The target was a DUF2383 domain-containing protein from Cellulophaga, and the sequence used may represent a single domain of it. Its site was a mostly helical surface, where nonpolar patches lay among charged side chains beside a short stretch of loop.

Target sequence: MNQEINDALNEITEIHLSLKEIYQKLSEESNTALKDTYEKKKNHFEELYKEMIQLIYNLGGKYIECKNPTEQELQDLIAMISTNKGAISNEKIEGKIETFKDVARQKYEVVLKAHNFSEDEEEVLKNHLRKL

Starting design, a 65-residue minibinder: SEDDEERLERLIFRAARAAREIAFVIERMARSGSRNGRRNRYLRLWLRARLDRLRDVLEEIAEFQ

A model of the two together, with the target as the first chain:
């Protein structure tokens, strides 16, 4: 697997991990009514994260944490949630999350165009697109 | 209106994100030189995708002016 495809898959994986962390923080700071919803979303992105890790290893690649504009912005969002406890509306946070989901979706689409995956590998990626 | 202002803010945020990603891709292509950067199918497809997205967002922003 070439380096740029490996890097692209790592970037997608980092988005899933960061979104999981965001929903973990939202769950920790939410009342009972929203806590279960955020836990389900956290578990969803944790599952996507684990499936990406497995896919990378099956392709002979390596998962390495990387820093890029998207990952930095997600870490900034996590920090803002932690320090501003309720000062920012959940609606505004979800709006920013949707932007990051759009980035991930486009990366899946480009990776699928740029590389010839096996049918099973391609199905994993297409299934992730449906689940974002 | 407040709804229009919020929508414009979202569009500007999306444009800024696209611009940062474009710069990141170009920087990677430049650092690779001609050996890998020009021939990297993924980077060229990703650059095209981000350029198309930025164009679409800027066209929407222009409708507010």
């Amino acid at each position: 697997m070439n380096q740029e495809i490996n890097d692209a898959l790592n970037e997608i994986t980092e988005i899933h991990l960061s979104l999981k962390e965001i929903y973990q923080k939202l769950s920790e700071e939410s009342n009972t009514a929203l806590k279960d919803t955020y836990e389900k979303k956290k578990n969803h992105f944790e599952e996507l994260y684990k499936e990406m890790i497995q896919l990378i290893y099956n392709l002979g690649g390596k998962y390495i944490e990387c820093k890029n504009p998207t990952e930095q912005e997600l870490q900034d969002l996590i920090a803002m949630i932690s320090t501003n406890k309720g000062a920012i509306s959940n609606e505004k946070i979800e709006g920013k999350i949707e932007t990051f989901k759009d980035v991930a979706r486009q990366k899946y689409e480009v990776v699928l165009k740029a590389h010839n995956f096996s049918e099973d590998e391609e199905e994993v990626l297409k299934n992730h697109l449906r689940k974002l | 209106s407040e709804d229009d202002e919020e929508r414009l803010e979202r569009l500007i945020f999306r444009a800024a994100r696209a611009a940062r990603e474009i710069a990141f891709v170009i920087e990677r292509m430049a650092r690779s030189g001609s050996r890998n950067g020009r021939r990297n199918r993924y980077l060229r497809l990703w650059l095209r995708a981000r350029l198309d997205r930025l164009r679409d967002v800027l066209e929407e922003i222009a409708e507010f002016q």

At the start, binder helix 1 ran past target Thr99, Phe100, Glu73 and the Pro69–Thr70 loop, while helix 3 lay against the target's N-terminal helix and the stretch from Val103 to Ala114. All structures and effects on binding described here were computed by a structure prediction model, not measured at the bench. Each mutant was made from the best design so far, the incumbent, and ranked against it.

## Mutant 1: R39G

R39G ranked far lower than the starting design. Binder Arg39, in helix 2, had no steady contact with the target, yet with glycine there the binder could not be placed reliably. The contacts did not explain this, although glycine favors helices poorly and may have loosened the binder's own fold.

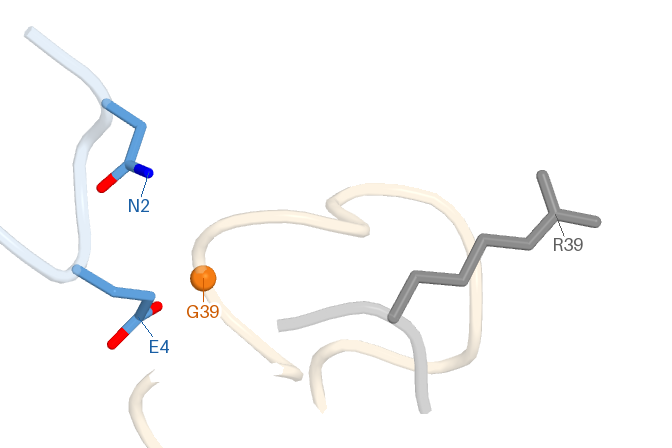
R39G overlaid on the incumbent's pose, with the old side chain in gray, the new residue in orange, and target Asn2 and Glu4 in blue. Only one of the repeated predictions is pictured each time, with dashes for its possible hydrogen bonds; some don't hold up in repeat predictions, and the text doesn't count them.

## Mutant 2: A49T

A49T left the ranking essentially unchanged and was not kept. In binder helix 3, Ala49 had only grazed target Val110, whereas the larger threonine rested against target Gln106. Elsewhere, binder Arg17 moved its hydrogen bond from target Thr70 to Thr99, binder Phe13 left Thr99, and binder Glu6 was no longer near the like-charged target Glu91. These shifts may have offset one another.

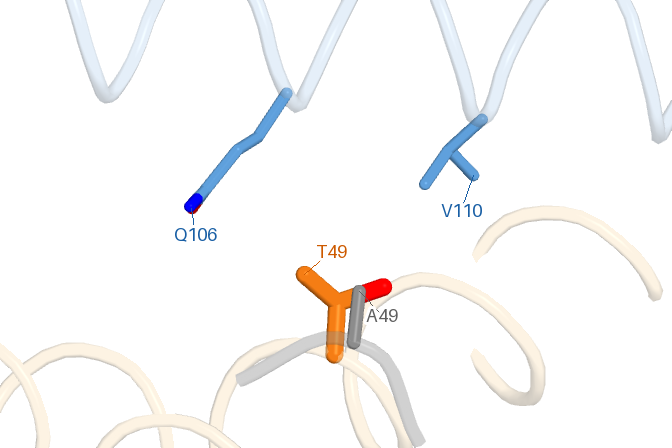
A49T beside target Gln106 and Val110.

## Mutant 3: R10L

R10L ranked higher and became the incumbent. Arg10, in binder helix 1, had just brushed target Gly95, and leucine settled against it. A helical glycine leaves the backbone exposed, so a nonpolar side chain probably covered this spot better than a long, charged one.

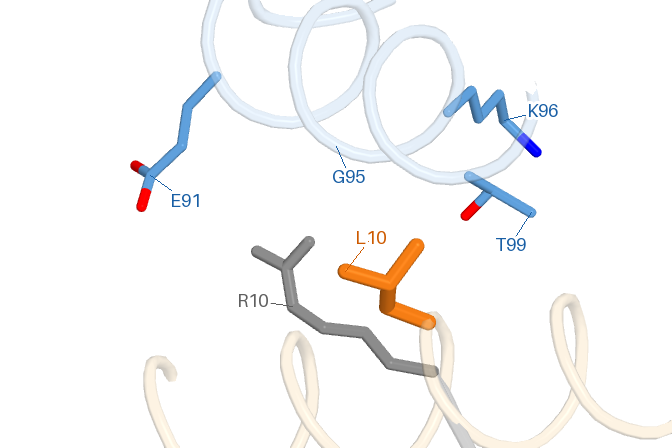
R10L with target Glu91, Gly95, Lys96 and Thr99.

## Mutant 4: N36R

With N36R the design ranked about level with the incumbent, which stayed. Neither asparagine nor arginine engaged the target consistently from this position in binder helix 2. Binder Glu6 again lost its proximity to target Glu91, with no evident benefit.

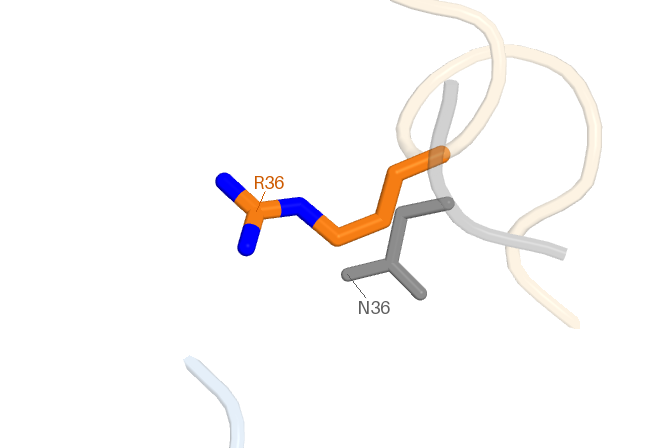
N36R, with no target residue near enough to be drawn.

## Mutant 5: R17I

R17I ranked far higher and was carried forward alongside R10L. Binder Arg17, in helix 1, had formed a hydrogen bond to target Thr70 and a salt bridge with Glu73, while lying against both and against Phe100. Isoleucine gave up the polar bonds, kept those neighbors and added target Thr99. Binder Glu6 also came away from target Lys92.

The threonine methyl groups and phenylalanine ring appeared to suit a compact hydrophobic residue. Burying arginine means stripping water from its charge, a cost that its polar bonds may not have repaid.

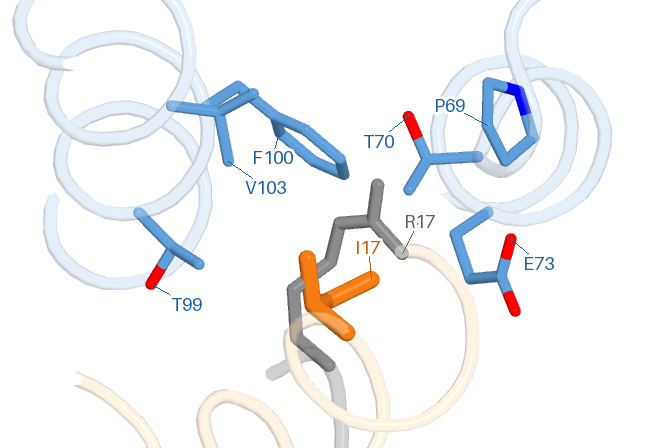
R17I among target Pro69, Thr70, Glu73, Thr99, Phe100 and Val103.

## Mutant 6: N40K

N40K made no real difference to the ranking and was set aside. Like asparagine, lysine in this binder loop leaned on target Glu4, forming no salt bridge despite the opposite charges. Target Glu4 gained backbone hydrogen bonds with binder Tyr42 and Leu43 but lost its salt bridge with binder Arg28. With some packing changes elsewhere, this looked like an even trade.

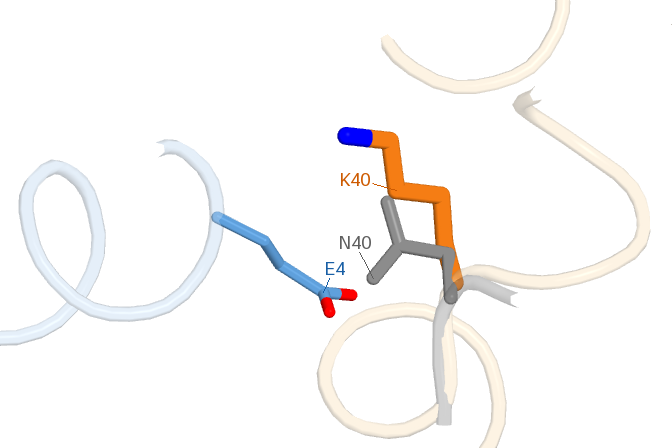
N40K next to target Glu4.

## Mutant 7: Y42K and R50W

Together, Y42K and R50W ranked far lower, and both were discarded. In binder helix 3, Tyr42 had nestled among target Glu4, Ile5, Ala8, Val110 and Val111. Binder Arg50 had made a salt bridge with target Asp102 and a hydrogen bond to Gln106.

No dependable complex was predicted for the mutant. Lysine would bring charge into a largely nonpolar patch, and tryptophan could not preserve the salt bridge, so either edit or both could have been responsible.

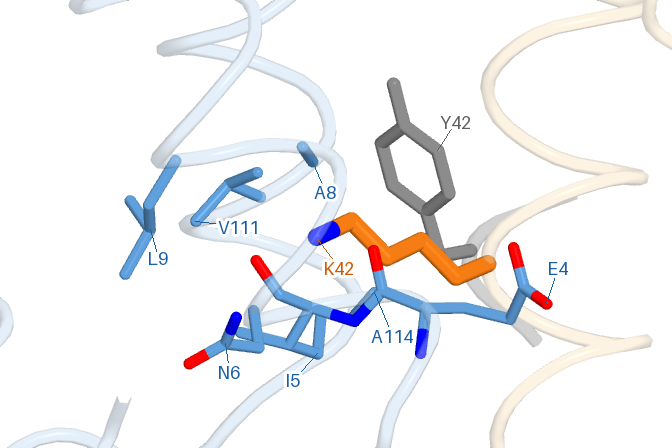
Y42K overlaid on the incumbent's pose, near target Glu4, Ile5, Ala8, Val111 and Ala114.

## Mutant 8: N40V

N40V ranked about the same as the incumbent and did not replace it. Binder Asn40 had rested on target Glu4, which valine only skimmed. Since asparagine, lysine and valine all fared alike, this loop side chain seemed to contribute little.

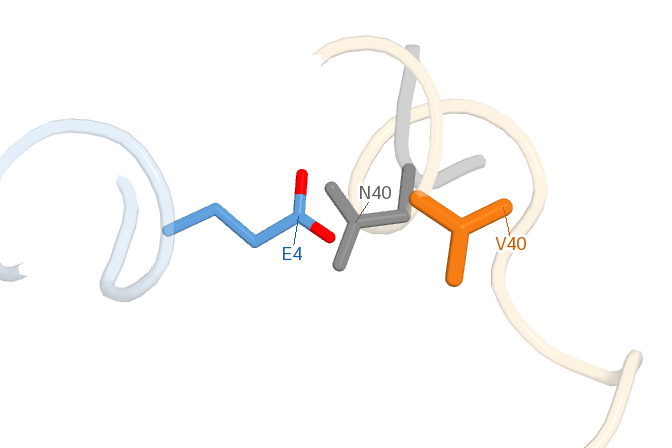
N40V next to target Glu4.

## Mutant 9: W46Y and R53L

The pair W46Y and R53L ranked higher, and both helix 3 edits entered the incumbent. Binder Trp46 had covered target Val103, Gln106, Lys107 and Val110, and tyrosine retained all but Val103. Binder Arg53 had formed a salt bridge with target Asp102, whereas leucine found no lasting partner.

Binder Glu21 now reached Val103, and target Glu11 gained packing from binder Phe24 and a hydrogen bond from binder Tyr42. Contacts from binder Arg14, Arg28 and Tyr42 to target Thr99, Glu4 and Ile5, respectively, were lost or weakened. The smaller ring may have let the helices reseat, but neither edit was tested alone, so neither could take the credit.

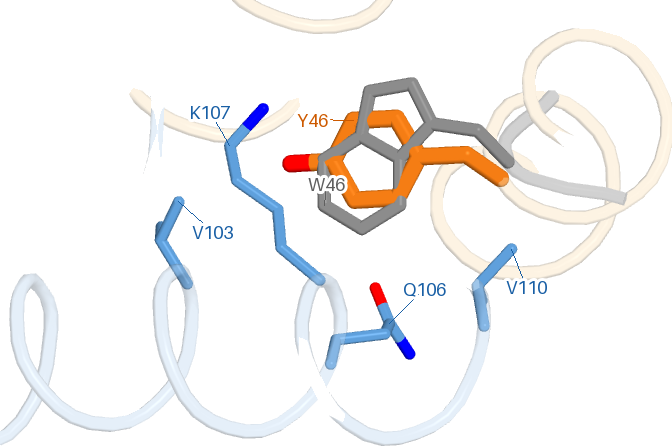
W46Y against target Val103, Gln106, Lys107 and Val110.

## Mutant 10: L53V

The ranking held steady with L53V, so leucine remained. Binder Leu53 had no stable target contact, and valine only just reached target Gln106. Binder Arg50 gained packing against target Val103, while binder Tyr42 lost its hydrogen bond to target Glu11. Position 53 appeared too peripheral for the choice between these nonpolar residues to matter.

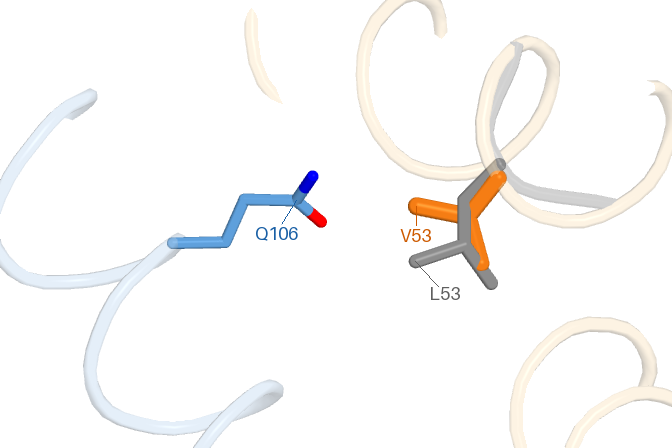
L53V near target Gln106.

## Mutant 11: R14K

R14K ranked on a par with the incumbent and was not adopted. In binder helix 1, lysine lay against target Thr99 as arginine had, plausibly because both offer a long aliphatic stem. An added contact between binder Leu45 and target Ala114 brought no clear gain.

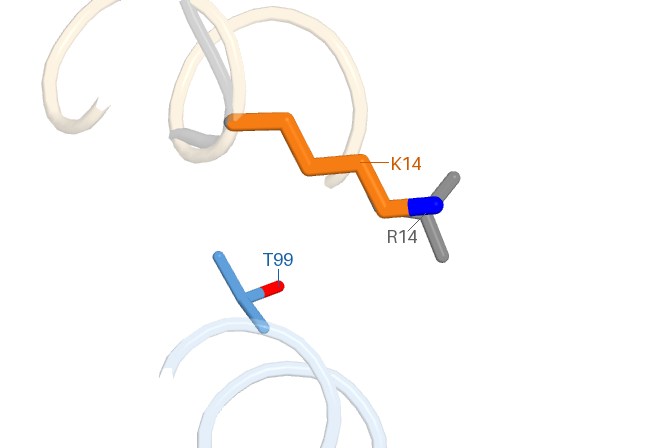
R14K beside target Thr99.

## Mutant 12: E9Q

E9Q ranked neither clearly higher nor lower, and the incumbent stood. Binder Glu9, in helix 1, had a salt bridge with target Lys92, while neutral glutamine made no persistent contact. Binder Leu45 again picked up target Ala114. The bridge was probably worth little, as is common where water competes for charges at an interface's edge.

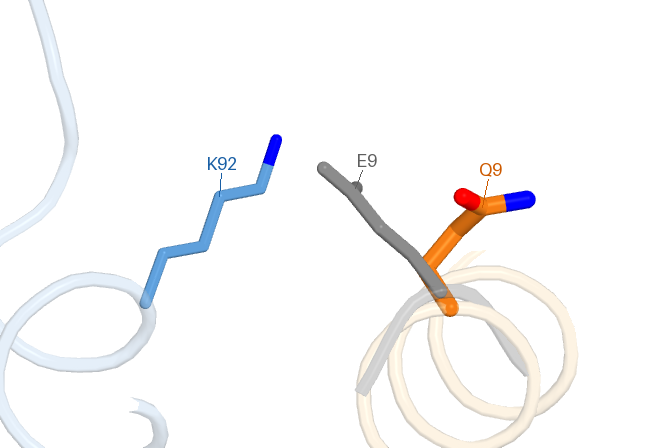
E9Q near target Lys92.

## Mutant 13: F13I and A49G

Combining F13I with A49G gave a design that ranked lower, and neither edit was kept. Binder Phe13, in helix 1, had spanned target Glu73, Lys96, Thr99 and Phe100, but isoleucine reached only Lys96. In helix 3, binder Ala49 had sat against target Gln106, which glycine scarcely met.

Binder Ile17 also lost target Thr70 and Glu73, and binder Phe24 lost target Glu11. Removing the ring may have thinned the packing, and glycine may have weakened helix 3, but their effects could not be separated.

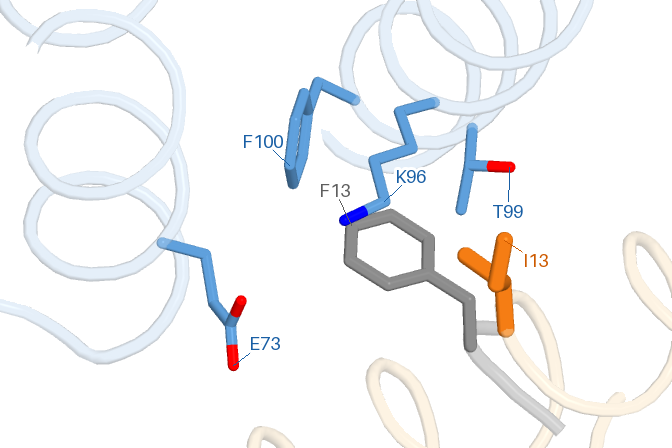
F13I with target Glu73, Lys96, Thr99 and Phe100.

## Mutant 14: R20L

R20L ranked far lower and was dropped. Binder Arg20, in helix 1, had lain along target Glu73 and formed a salt bridge with it. With leucine, the prediction gave no trustworthy arrangement of the two chains. Unlike positions 10 and 17, this one seemed to need its charge, perhaps because it had supplied Glu73's remaining salt bridge to the binder since R17I.

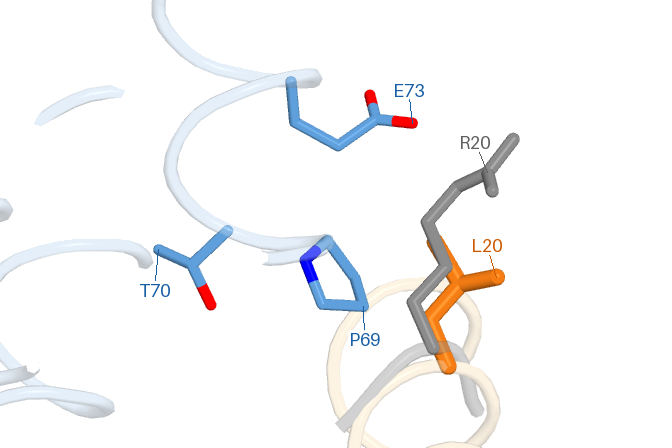
R20L near target Pro69, Thr70 and Glu73.

## Mutant 15: E21H and Y46K

The mutant carrying E21H and Y46K ranked far lower, leaving the incumbent in place. Binder Glu21, in helix 1, had touched target Pro69 and Val103 and made a salt bridge with Lys107. Binder Tyr46, in helix 3, had covered target Gln106, Lys107 and Val110.

The mutant could not be positioned with confidence. Removing an acid and adding a base near Lys107 may have been unfavorable, as may losing the aromatic ring, but each edit's share was unknown.

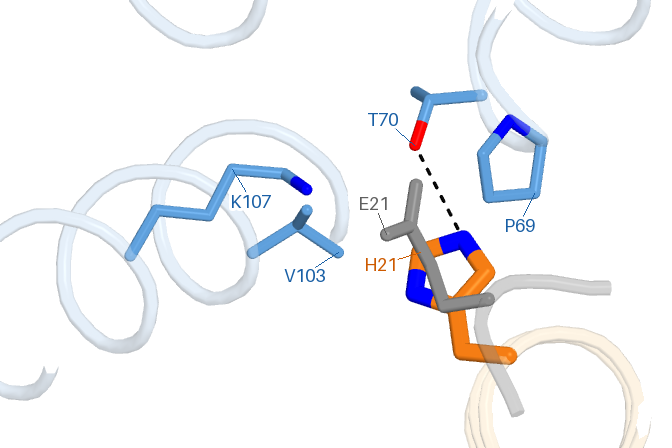
E21H with target Pro69, Thr70, Val103 and Lys107.

## Mutant 16: E21K

E21K ranked lower and was not retained. Binder Lys21 lay against target Thr70 and hydrogen-bonded to it, but lost glutamate's contacts with target Pro69 and Val103. The salt bridge to target Lys107 gave way to a close pairing of positive charges. Binder Phe13, Ile17 and Phe24 also lost some packing, while Leu43 and Leu45 gained some. A preference for an acid facing Lys107 would fit both this result and the mutant containing E21H.

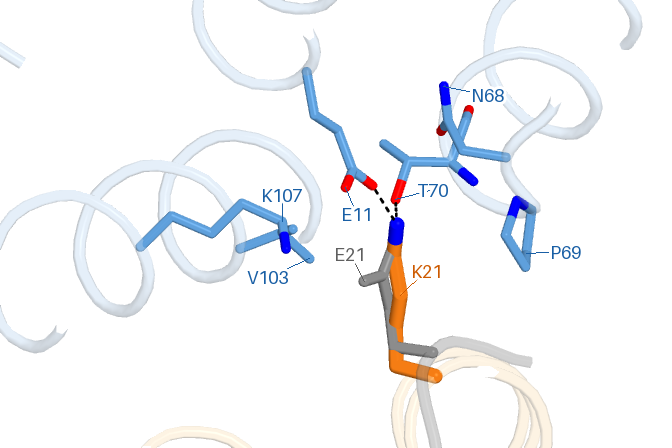
E21K among target Glu11, Pro69, Thr70, Val103 and Lys107.

## The final design

The best design was mutant 9, which carried R10L, R17I, W46Y and R53L. It ranked far higher than the start, and its interface was predicted with confidence.

Final sequence: SEDDEERLELLIFRAAIAAREIAFVIERMARSGSRNGRRNRYLRLYLRARLDLLRDVLEEIAEFQ

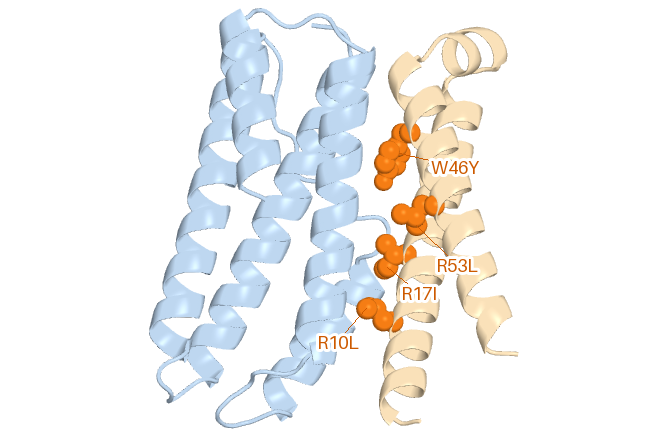
The final complex, with the target in pale blue, the binder in pale orange and the side chains that differ from the start as orange spheres.

## What the predictions favored

On binder helix 1, the predictions favored nonpolar side chains facing the target's Gly95, Thr99 and Phe100: leucine at 10, above all isoleucine at 17, and probably an aromatic ring at 13. Next to this patch they favored complementary charges, with binder Arg20 facing target Glu73 and binder Glu21 facing target Lys107.

On helix 3, the preferred design had tyrosines at 42 and 46 around target Val110, and Arg50 hydrogen-bonded to target Gln106, although that evidence came only from paired edits. Binder positions 9, 14, 36, 40 and 53 tolerated the single edits tried, and 49 accepted threonine.

The changes to avoid in the binder were glycine at 39, leucine at 20, a positive charge at 21 and, less certainly, lysine in place of the rings at 42 and 46.